Fitting a minibinder to an ArsR family regulator

The surface we are looking at is made mostly of helices, with aliphatic and aromatic side chains lying among polar and charged ones. It belongs to an ArsR family transcriptional regulator from Bacillota, and our binder is a helical protein of 63 residues.

The target, possibly a single domain of the protein: MKEEMFLQCWEIVSRIKLWFLSKCPFEEMSRGDYMMLNLLTQSANDGKMMTVTMMSDILKVSKAAISQSIKALKKKNLVKSISDTTDKRKSYIVLTDEGRKAYENQRKVIIKNLQECFRDVDEADLKMFCDKLTKVAEQIS

The starting binder: SVENLTVAEAAYKAFEAEEEEVEEENKFAFMILQLLSIFYILLGGGNKKLDKEIKKLYKKIFG

Structure prediction before any mutation:
């Protein structure tokens, strides 16, 4: 790969990241809330329950800020705490049914926005791009 | 520890990581990991091929 092409690819990735941080449409919750609910959803799918400490480490946000966000999400009935069966001082944060629905609704807004961004891109080209990207990831992993 | 990371943990840690934390030989892999992690965060997981690669790339770069 020519150096010029590598640097161009890196700039594109950086622009997508910047779009997520500044322009991605968040309607019913903040970006931070979405990332927390996404993490809780995906970790549950992986069979792993989250503590405040784990979320702080993963999201690179202080424990105090995480706790403050959790308190606000609890008031909205989007998350709840459950105690560890063996250590009552240790508690896990889990989604409520309402939290799962709120996450899914915001996710649909994001997907709809992304689909509009690709409306002029042929579906076959998008599929080819995704297939090539997957192949590259497999070769370098 | 890295060997016990879930895909979600790998994606979020990769998203927050800085290029300066990555050895030169792994910077291309890091670029790919960043892109996959962004889509994981935006769209959620569920594409098992891509989710598997996120975890592998994270371990390669930071493991």
């Amino acid at each position: 790969m020519k150096e010029e092409m590598f640097l161009q690819c890196w700039e594109i990735v950086s622009r997508i990241k910047l779009w997520f941080l500044s322009k991605c449409p968040f309607e019913e919750m903040s970006r931070g809330d979405y990332m927390m609910l996404n993490l809780l959803t995906q970790s549950a799918n992986d069979g792993k329950m989250m503590t405040v400490t784990m979320m702080s480490d993963i999201l690179k946000v202080s424990k105090a800020a995480i706790s403050q966000s959790i308190k606000a999400l609890k008031k909205k009935n989007l998350v709840k705490s459950i105690s560890d069966t063996t250590d009552k001082r240790k508690s896990y944060i889990v989604l409520t049914d309402e939290g799962r629905k709120a996450y899914e609704n915001q996710r649909k807004v994001i997907i709809k926005n992304l689909q509009e961004c690709f409306r002029d891109v042929d579906e076959a080209d998008l599929k080819m791009f995704c297939d090539k990207l997957t192949k590259v990831a497999e070769q370098i992993s | 520890s890295v060997e016990n990371l879930t895909v979600a943990e790998a994606a979020y840690k990769a998203f927050e990581a800085e290029e300066e934390e990555v050895e030169e030989e792994n910077k291309f892999a890091f670029m790919i990991l960043q892109l996959l992690s962004i889509f994981y965060i935006l769209l959620g997981g569920g594409n098992k091929k891509l989710d598997k690669e996120i975890k592998k790339l994270y371990k390669k770069i930071f493991g």

All structures here are predicted, and every change in binding is a computer's judgment of those structures, never a measurement. A script chooses the changes, and each mutant is built from and compared with the incumbent, the best design so far. At the outset, the binder cannot be placed on the target with confidence.

1. We begin with Leu42Asp, in the binder's second helix, which is expected to reduce affinity. Neither version has a reliable placement, so no contact explains this. Burying a charge where a hydrocarbon belongs is one possibility. We keep the starting design.

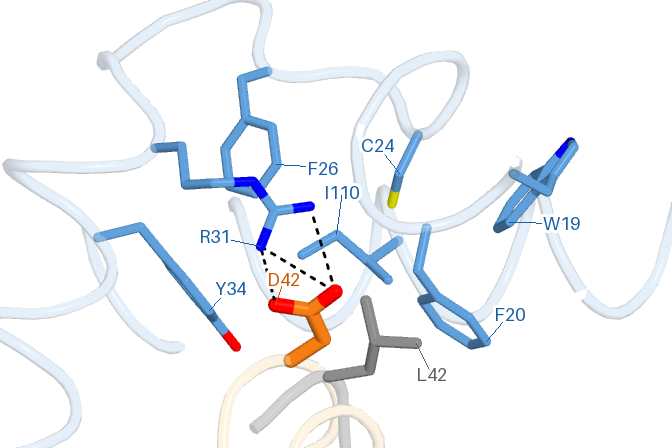
Leu42Asp near target Trp19, Phe20 and Tyr34, with the old side chain gray, the new one orange and target residues blue. In every panel, a dashed line is a polar contact in that particular model; the text follows the consensus of the predictions, so the two can differ.

2. Thr6Pro, in the binder's opening loop, is expected to leave affinity about where it is. Proline stiffens the backbone and removes a hydroxyl, but the complex remains too uncertain to say what either residue touches. Threonine stays.

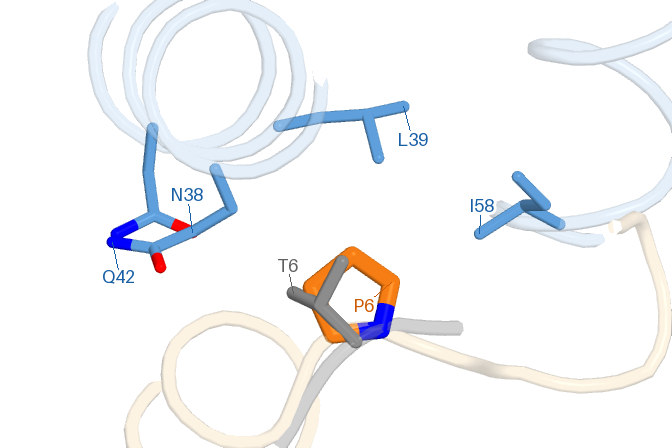
Thr6Pro, with target Asn38, Leu39, Gln42 and Ile58.

3. Now take Tyr12His in the first helix with Gly44Ile in the loop after the second. Together they are expected to reduce affinity. One shrinks an aromatic ring and the other puts bulk on a flexible backbone. Without a trustworthy pose we cannot separate their effects, and both are dropped.

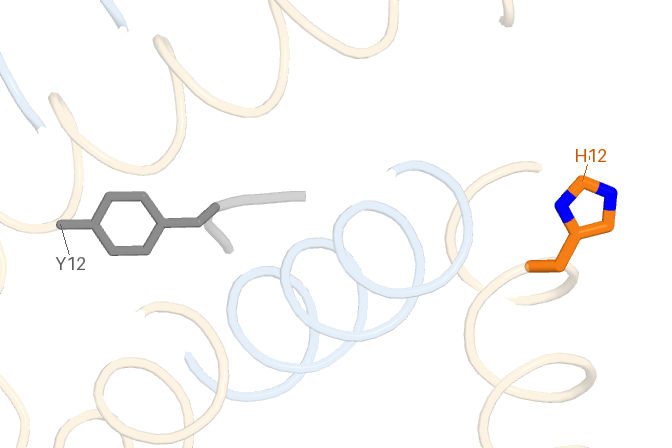
Tyr12His, with no target residue close enough to draw.

4. With Tyr40Arg, in the second helix, we expect essentially unchanged affinity. The arginine finds no lasting partner on the target, and the tyrosine's position is too uncertain for comparison. The incumbent stands.

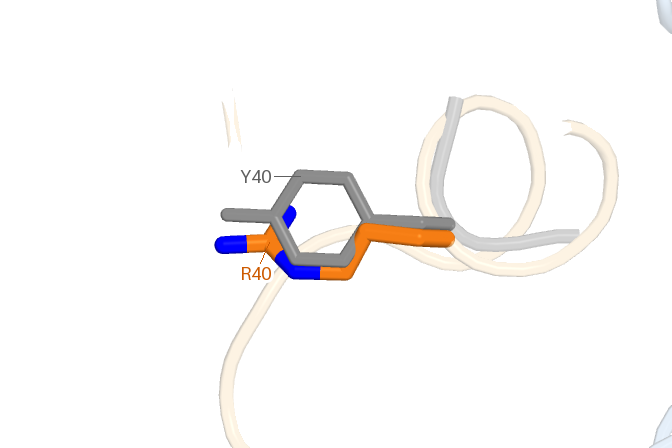
Tyr40Arg, with no target residue within drawing range.

5. Leu35Val shortens a side chain in the same helix, and little change in affinity is expected. The binder's placement is unresolved either way, so this says little about what the position needs. We retain leucine.

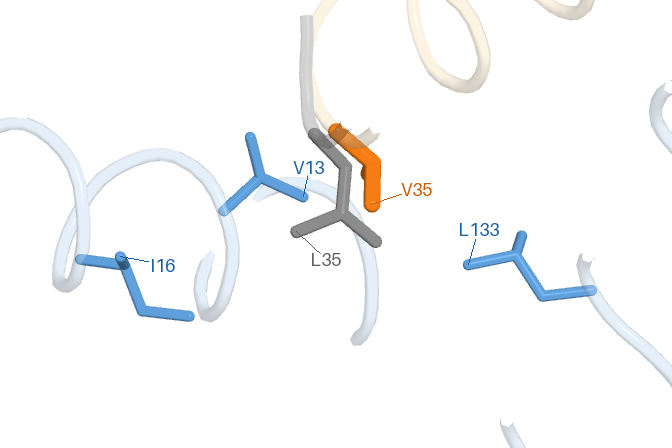
Leu35Val, with target Val13, Ile16 and Leu133.

6. Ile41Leu and Leu42Met, at the end of the second helix, are expected to enhance affinity. We now have a credible pose. The binder's Leu41 rests against target Phe20, and its Met42 nestles among target Trp19, Phe20 and Leu114. Their backbones hydrogen-bond to target Asn38 and Tyr34, respectively. Flexible methionine plausibly suits this oily pocket, and leucine favors a helix more than isoleucine does, but the credit belongs to the pair. This mutant becomes the incumbent.

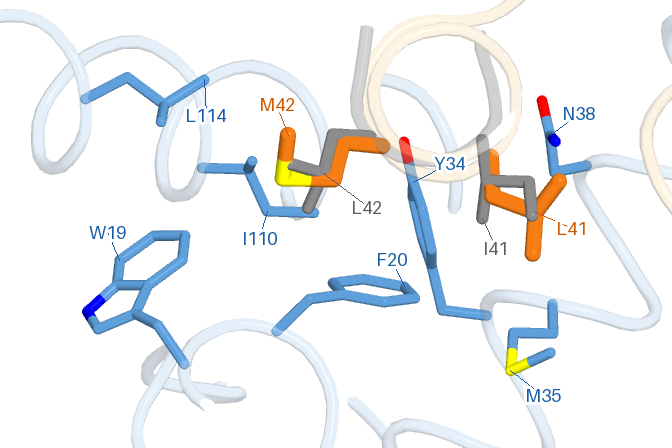
Ile41Leu and Leu42Met, with target Trp19, Phe20, Tyr34, Asn38 and Leu114.

7. For Glu16Pro, in the first helix, the expectation is reduced affinity. The binder's glutamate lies against target Lys60, whereas with proline the placement becomes doubtful again. Proline lacks the backbone hydrogen that a helix uses, so it may distort this segment. We discard it.

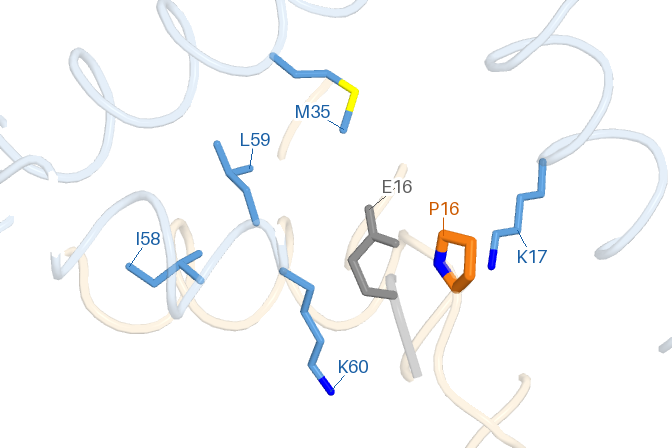
Glu16Pro, with target Met35, Leu59 and Lys60.

8. Leu35Ile and Ile38Ala, both in the second helix, are expected to reduce affinity. The binder's Leu35 reaches target Val13 and Leu133, while isoleucine keeps only Val13. Alanine at 38 gives up target Lys17 and merely grazes target Ile16, and the binder's Phe15 loses target Phe20. Thinner packing is a likely cause, although we cannot apportion it. Neither change is kept.

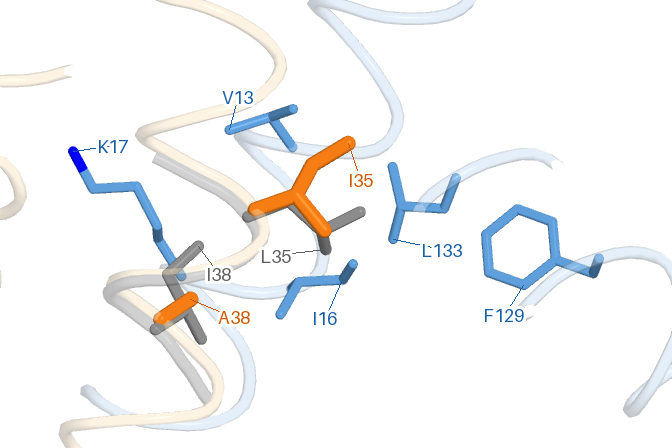
Leu35Ile and Ile38Ala, with target Val13, Ile16, Lys17 and Leu133.

9. Reduced affinity is also expected from Met31Pro with Ile38Leu. In the second helix, the binder's Met31 spans target Phe6, Cys9 and Trp10, and proline retains just the tryptophan. Leucine at 38 actually adds target Ile16 and Phe20, but the binder's Phe15, Phe28 and Gln34 each lose a contact. I suspect the proline within the helix, though it is not tested alone. We set both aside.

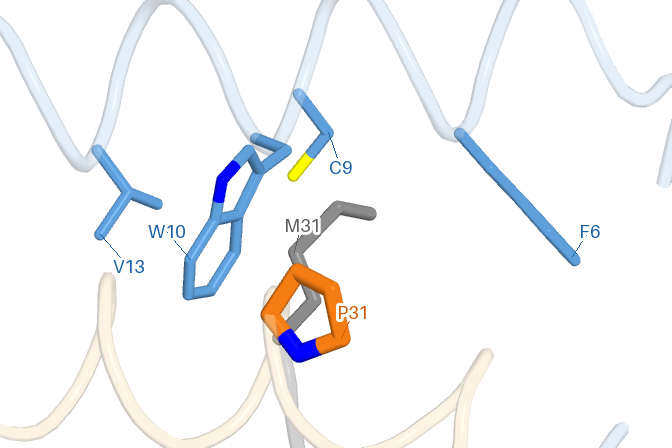
Met31Pro, with target Phe6, Cys9, Trp10 and Val13.

10. Leu36Tyr, again in the second helix, is expected to enhance affinity. Leucine has no consistent contact here, while tyrosine reaches target Ala137. A small alanine leaves room on a helix surface, and the broad ring probably covers it well. The binder's Phe28 loses target Met1 and its Glu53 loses target Ala137, yet the mutant takes over as incumbent.

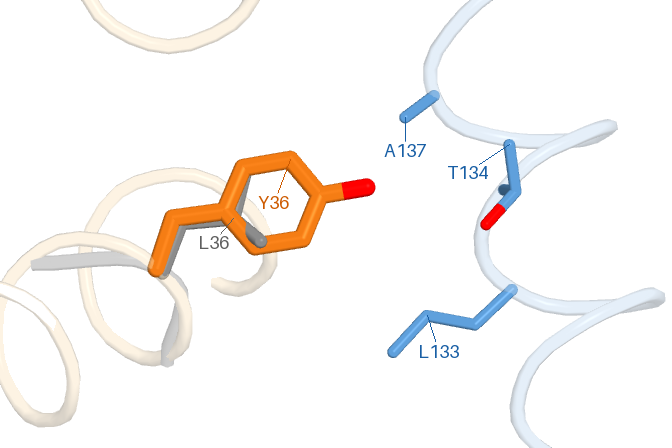
Leu36Tyr, with target Leu133, Thr134 and Ala137.

11. Next come Glu16Phe in the first helix and Glu53Leu in the third, which are expected to enhance affinity greatly. Phenylalanine keeps the contact with target Lys60 and adds target Met35 and Leu59. Leucine trades a hydrogen bond to target Ser141 for packing against target Ala137 and Glu138. Elsewhere, the binder's Phe28 regains target Met1 and its Ile32 loses target Ala137. Both changes replace an acid with a side chain that can cover nonpolar surface, and the second removes a negative charge near the target's Glu138. Either could drive the gain, and we carry both forward.

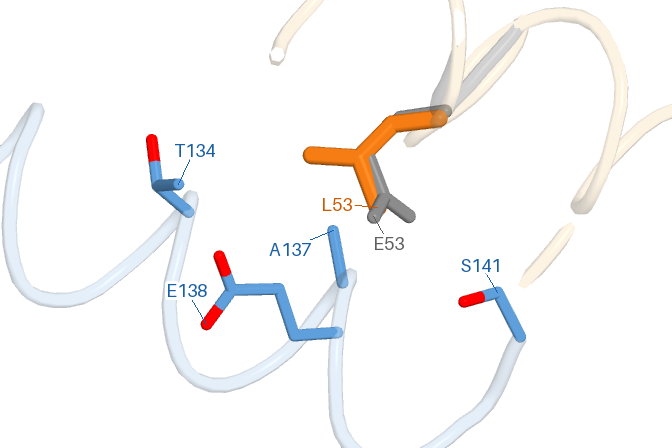
Glu53Leu, with target Thr134, Ala137, Glu138 and Ser141.

12. Ile38Thr is expected to make little difference to affinity. Threonine, branched like isoleucine, still meets target Lys17 and adds target Ile16, while the binder's Phe16 loses target Met35. This position evidently tolerates a smaller, more polar residue, but with no gain, isoleucine remains.

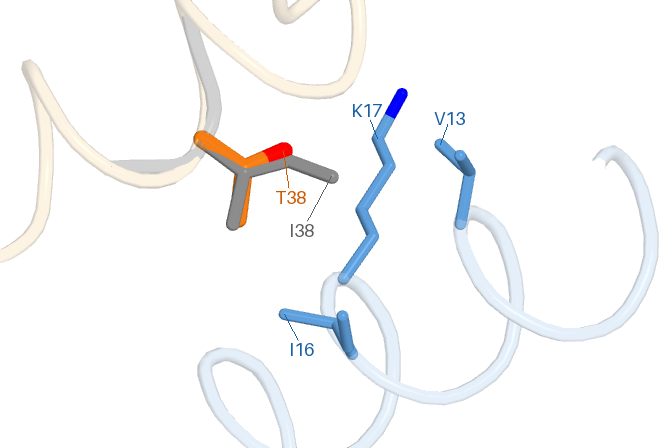
Ile38Thr, with target Val13, Ile16 and Lys17.

13. We expect affinity to hold steady with Lys52Arg, in the third helix. Neither side chain engages the target persistently, and the positive charge is preserved, so the interface has little reason to notice. The incumbent is unchanged.

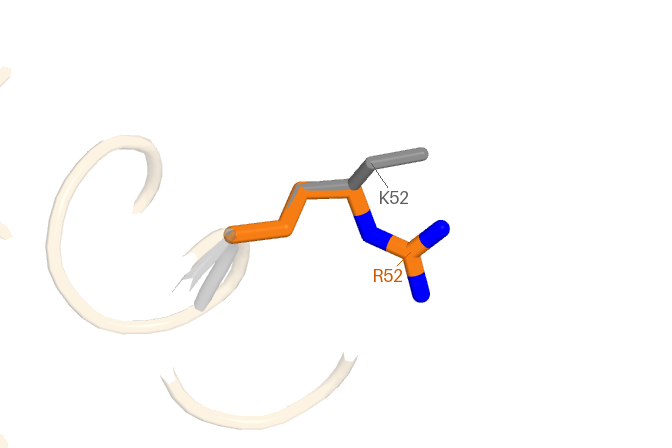
Lys52Arg, with no target residue near enough to show.

14. Gly44Arg is expected to reduce affinity sharply. The binder's glycine sits in a loop, just brushing target Asn38, Gln42 and Tyr103. Arginine brings a positive charge close to target Arg107. Some contacts form elsewhere, but backbone hydrogen bonds disappear between binder Tyr40 and target Asn38, and between binder Leu43 and target Arg107. Repulsion probably compounds the cost of putting a side chain in this turn. We keep glycine.

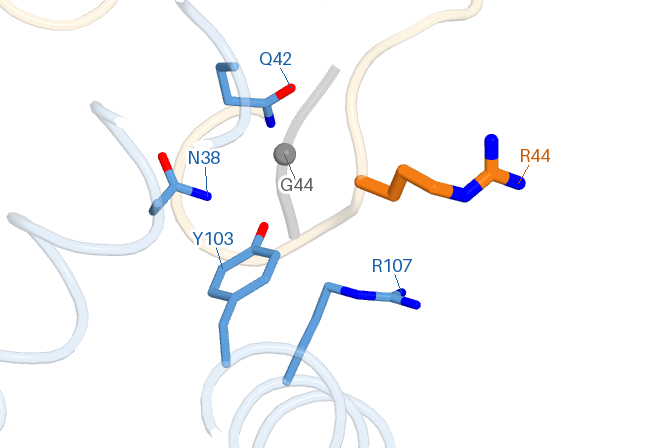
Gly44Arg, with target Asn38, Gln42, Tyr103 and Arg107.

15. Combining Glu18Pro, in the loop after the first helix, with Lys52Arg has no appreciable expected effect on affinity. Neither position maintains contact with the target, before or after. Proline seems acceptable in this loop, away from the interface, but we adopt neither change.

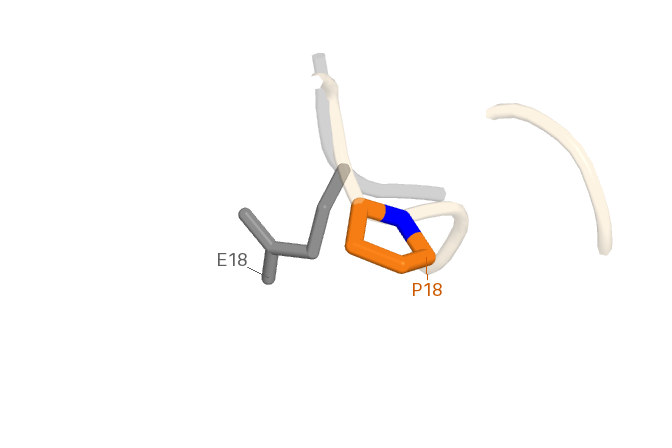
Glu18Pro, with no target residue close enough to appear.

16. Lys27Asp and Leu35Phe, in the second helix, are expected to leave affinity much the same. Lysine skims target Phe6 and Trp10, and aspartate only Phe6. Phenylalanine extends from target Val13 to target Phe129 and Leu133. The binder's Tyr36 and Ile38 gain contacts too, while its Phe16 loses target Met35. The contacts do not explain why fuller packing brings no benefit, and the changes might offset each other. The incumbent stays.

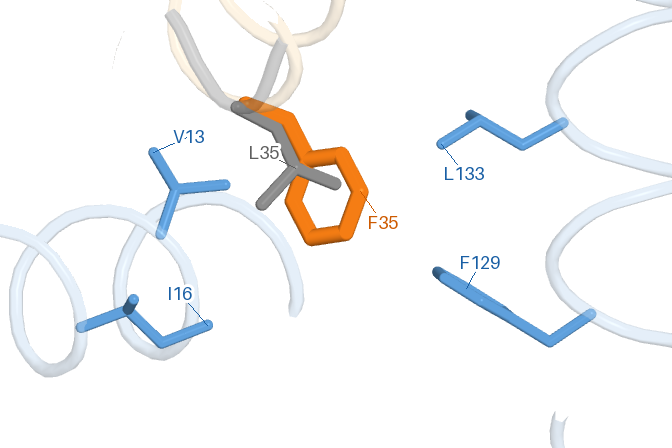
Leu35Phe, with target Val13, Ile16, Phe129 and Leu133.

17. From Val2Ile with Met42Ile, we expect a large reduction in affinity. Position 2, in the opening loop, stays clear of the interface. Isoleucine at 42 retains target Phe20 and the backbone bond to target Tyr34, but loses target Trp19 and Leu114. The binder's Tyr40 and Leu41 also lose their backbone bonds to target Asn38. That points toward position 42, without isolating it: a short, branched side chain may be unable to follow methionine into the pocket. Both changes are dropped.

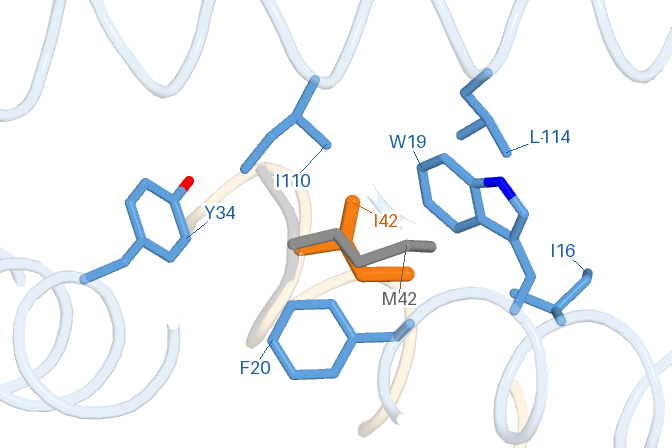
Met42Ile, with target Trp19, Phe20, Tyr34 and Leu114.

18. Gly45Leu, in the loop after the second helix, and Leu57Lys, in the third helix, are expected to reduce affinity severely. Position 45 loses its backbone hydrogen bond to target Gln42, although the binder's Tyr40 gains a bond to that residue. Lysine leaves the leucine's partners, target Ile140 and Ser141, to touch target Ala137 and bond to its backbone. The binder's Leu43 and Lys60 lose packing as well. A constrained turn, lost hydrophobic cover or both could be responsible. We keep neither.

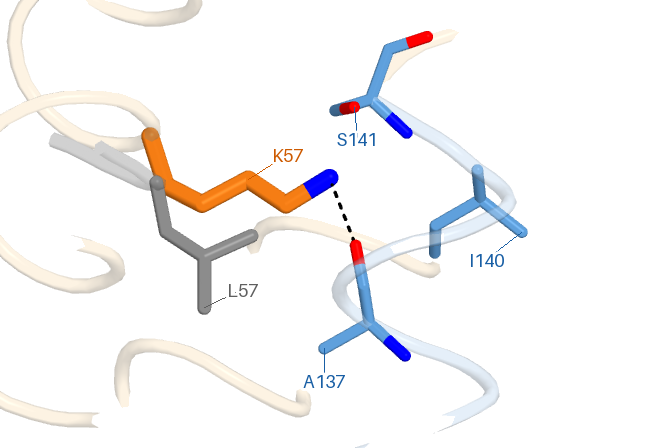
Leu57Lys, with target Ala137, Ile140 and Ser141.

19. Phe16Tyr with Gly44Ser is expected to reduce affinity substantially. Tyrosine keeps phenylalanine's partners, target Met35, Leu59 and Lys60. Serine lightly touches glycine's neighbors and also target Arg107. Backbone bonds rearrange: the binder's Tyr40 switches from target Asn38 to Gln42, and its Leu41 gains one to target Tyr34. These shifts hardly explain so large a loss. Every mutant that replaces Gly44 fares worse, which suggests that the turn needs glycine, but the tyrosine's hydroxyl may carry a cost too. The incumbent holds.

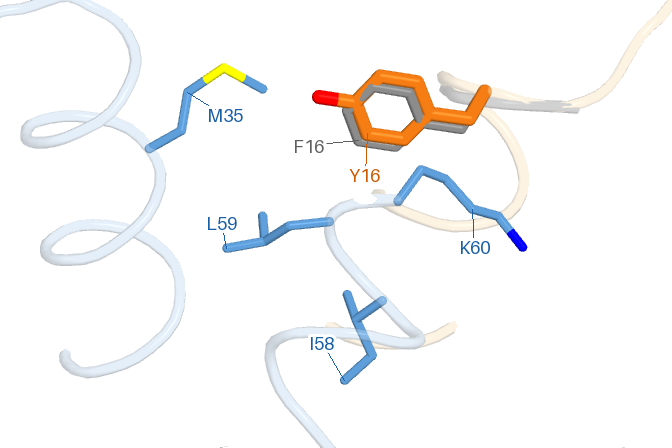
Phe16Tyr, with target Met35, Ile58, Leu59 and Lys60.

The best design overall is therefore mutant 11, carrying Glu16Phe, Leu36Tyr, Ile41Leu, Leu42Met and Glu53Leu. Its interface is confidently modelled, and its predicted affinity is far above that of the start.

Its sequence: SVENLTVAEAAYKAFFAEEEEVEEENKFAFMILQLYSIFYLMLGGGNKKLDKLIKKLYKKIFG

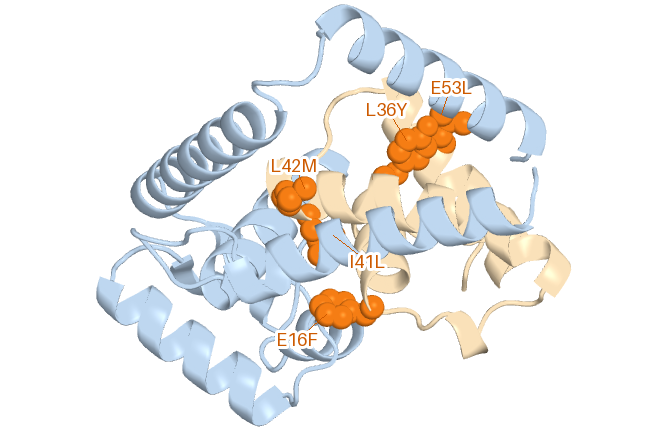
The final complex, with the target pale blue, the binder pale orange and side chains that differ from the start as orange spheres.

So what does this target want? The predictions favor hydrophobic side chains shaped to each patch. In the binder's second helix, that means flexible Met42 among target Trp19, Phe20 and Leu114, Leu41 against target Phe20, aromatic Tyr36 over target Ala137, and long Met31 across target Phe6, Cys9 and Trp10. The first helix offers the Phe16 ring to target Met35, Leu59 and Lys60. The third lays Leu53 and Leu57 along the target's last helix and tail, from Ala137 to Ser141. Of these choices, only Tyr36 is supported by a change made alone.

Polar contacts border that core in the model, including salt bridges from binder Glu9, Lys13 and Lys49 to target Lys48, Asp57 and Glu138, respectively. Backbone hydrogen bonds tie the end of the second helix and its turn to the target, and the predictions favor leaving Gly44 and, less certainly, Gly45 in place. They disfavor positive charge beside target Arg107, proline within the contacting helices, and an acid or probably a short, branched residue at binder position 42. Binder positions 18, 38 and 52 appear more forgiving, though the changes tried there bring no predicted gain.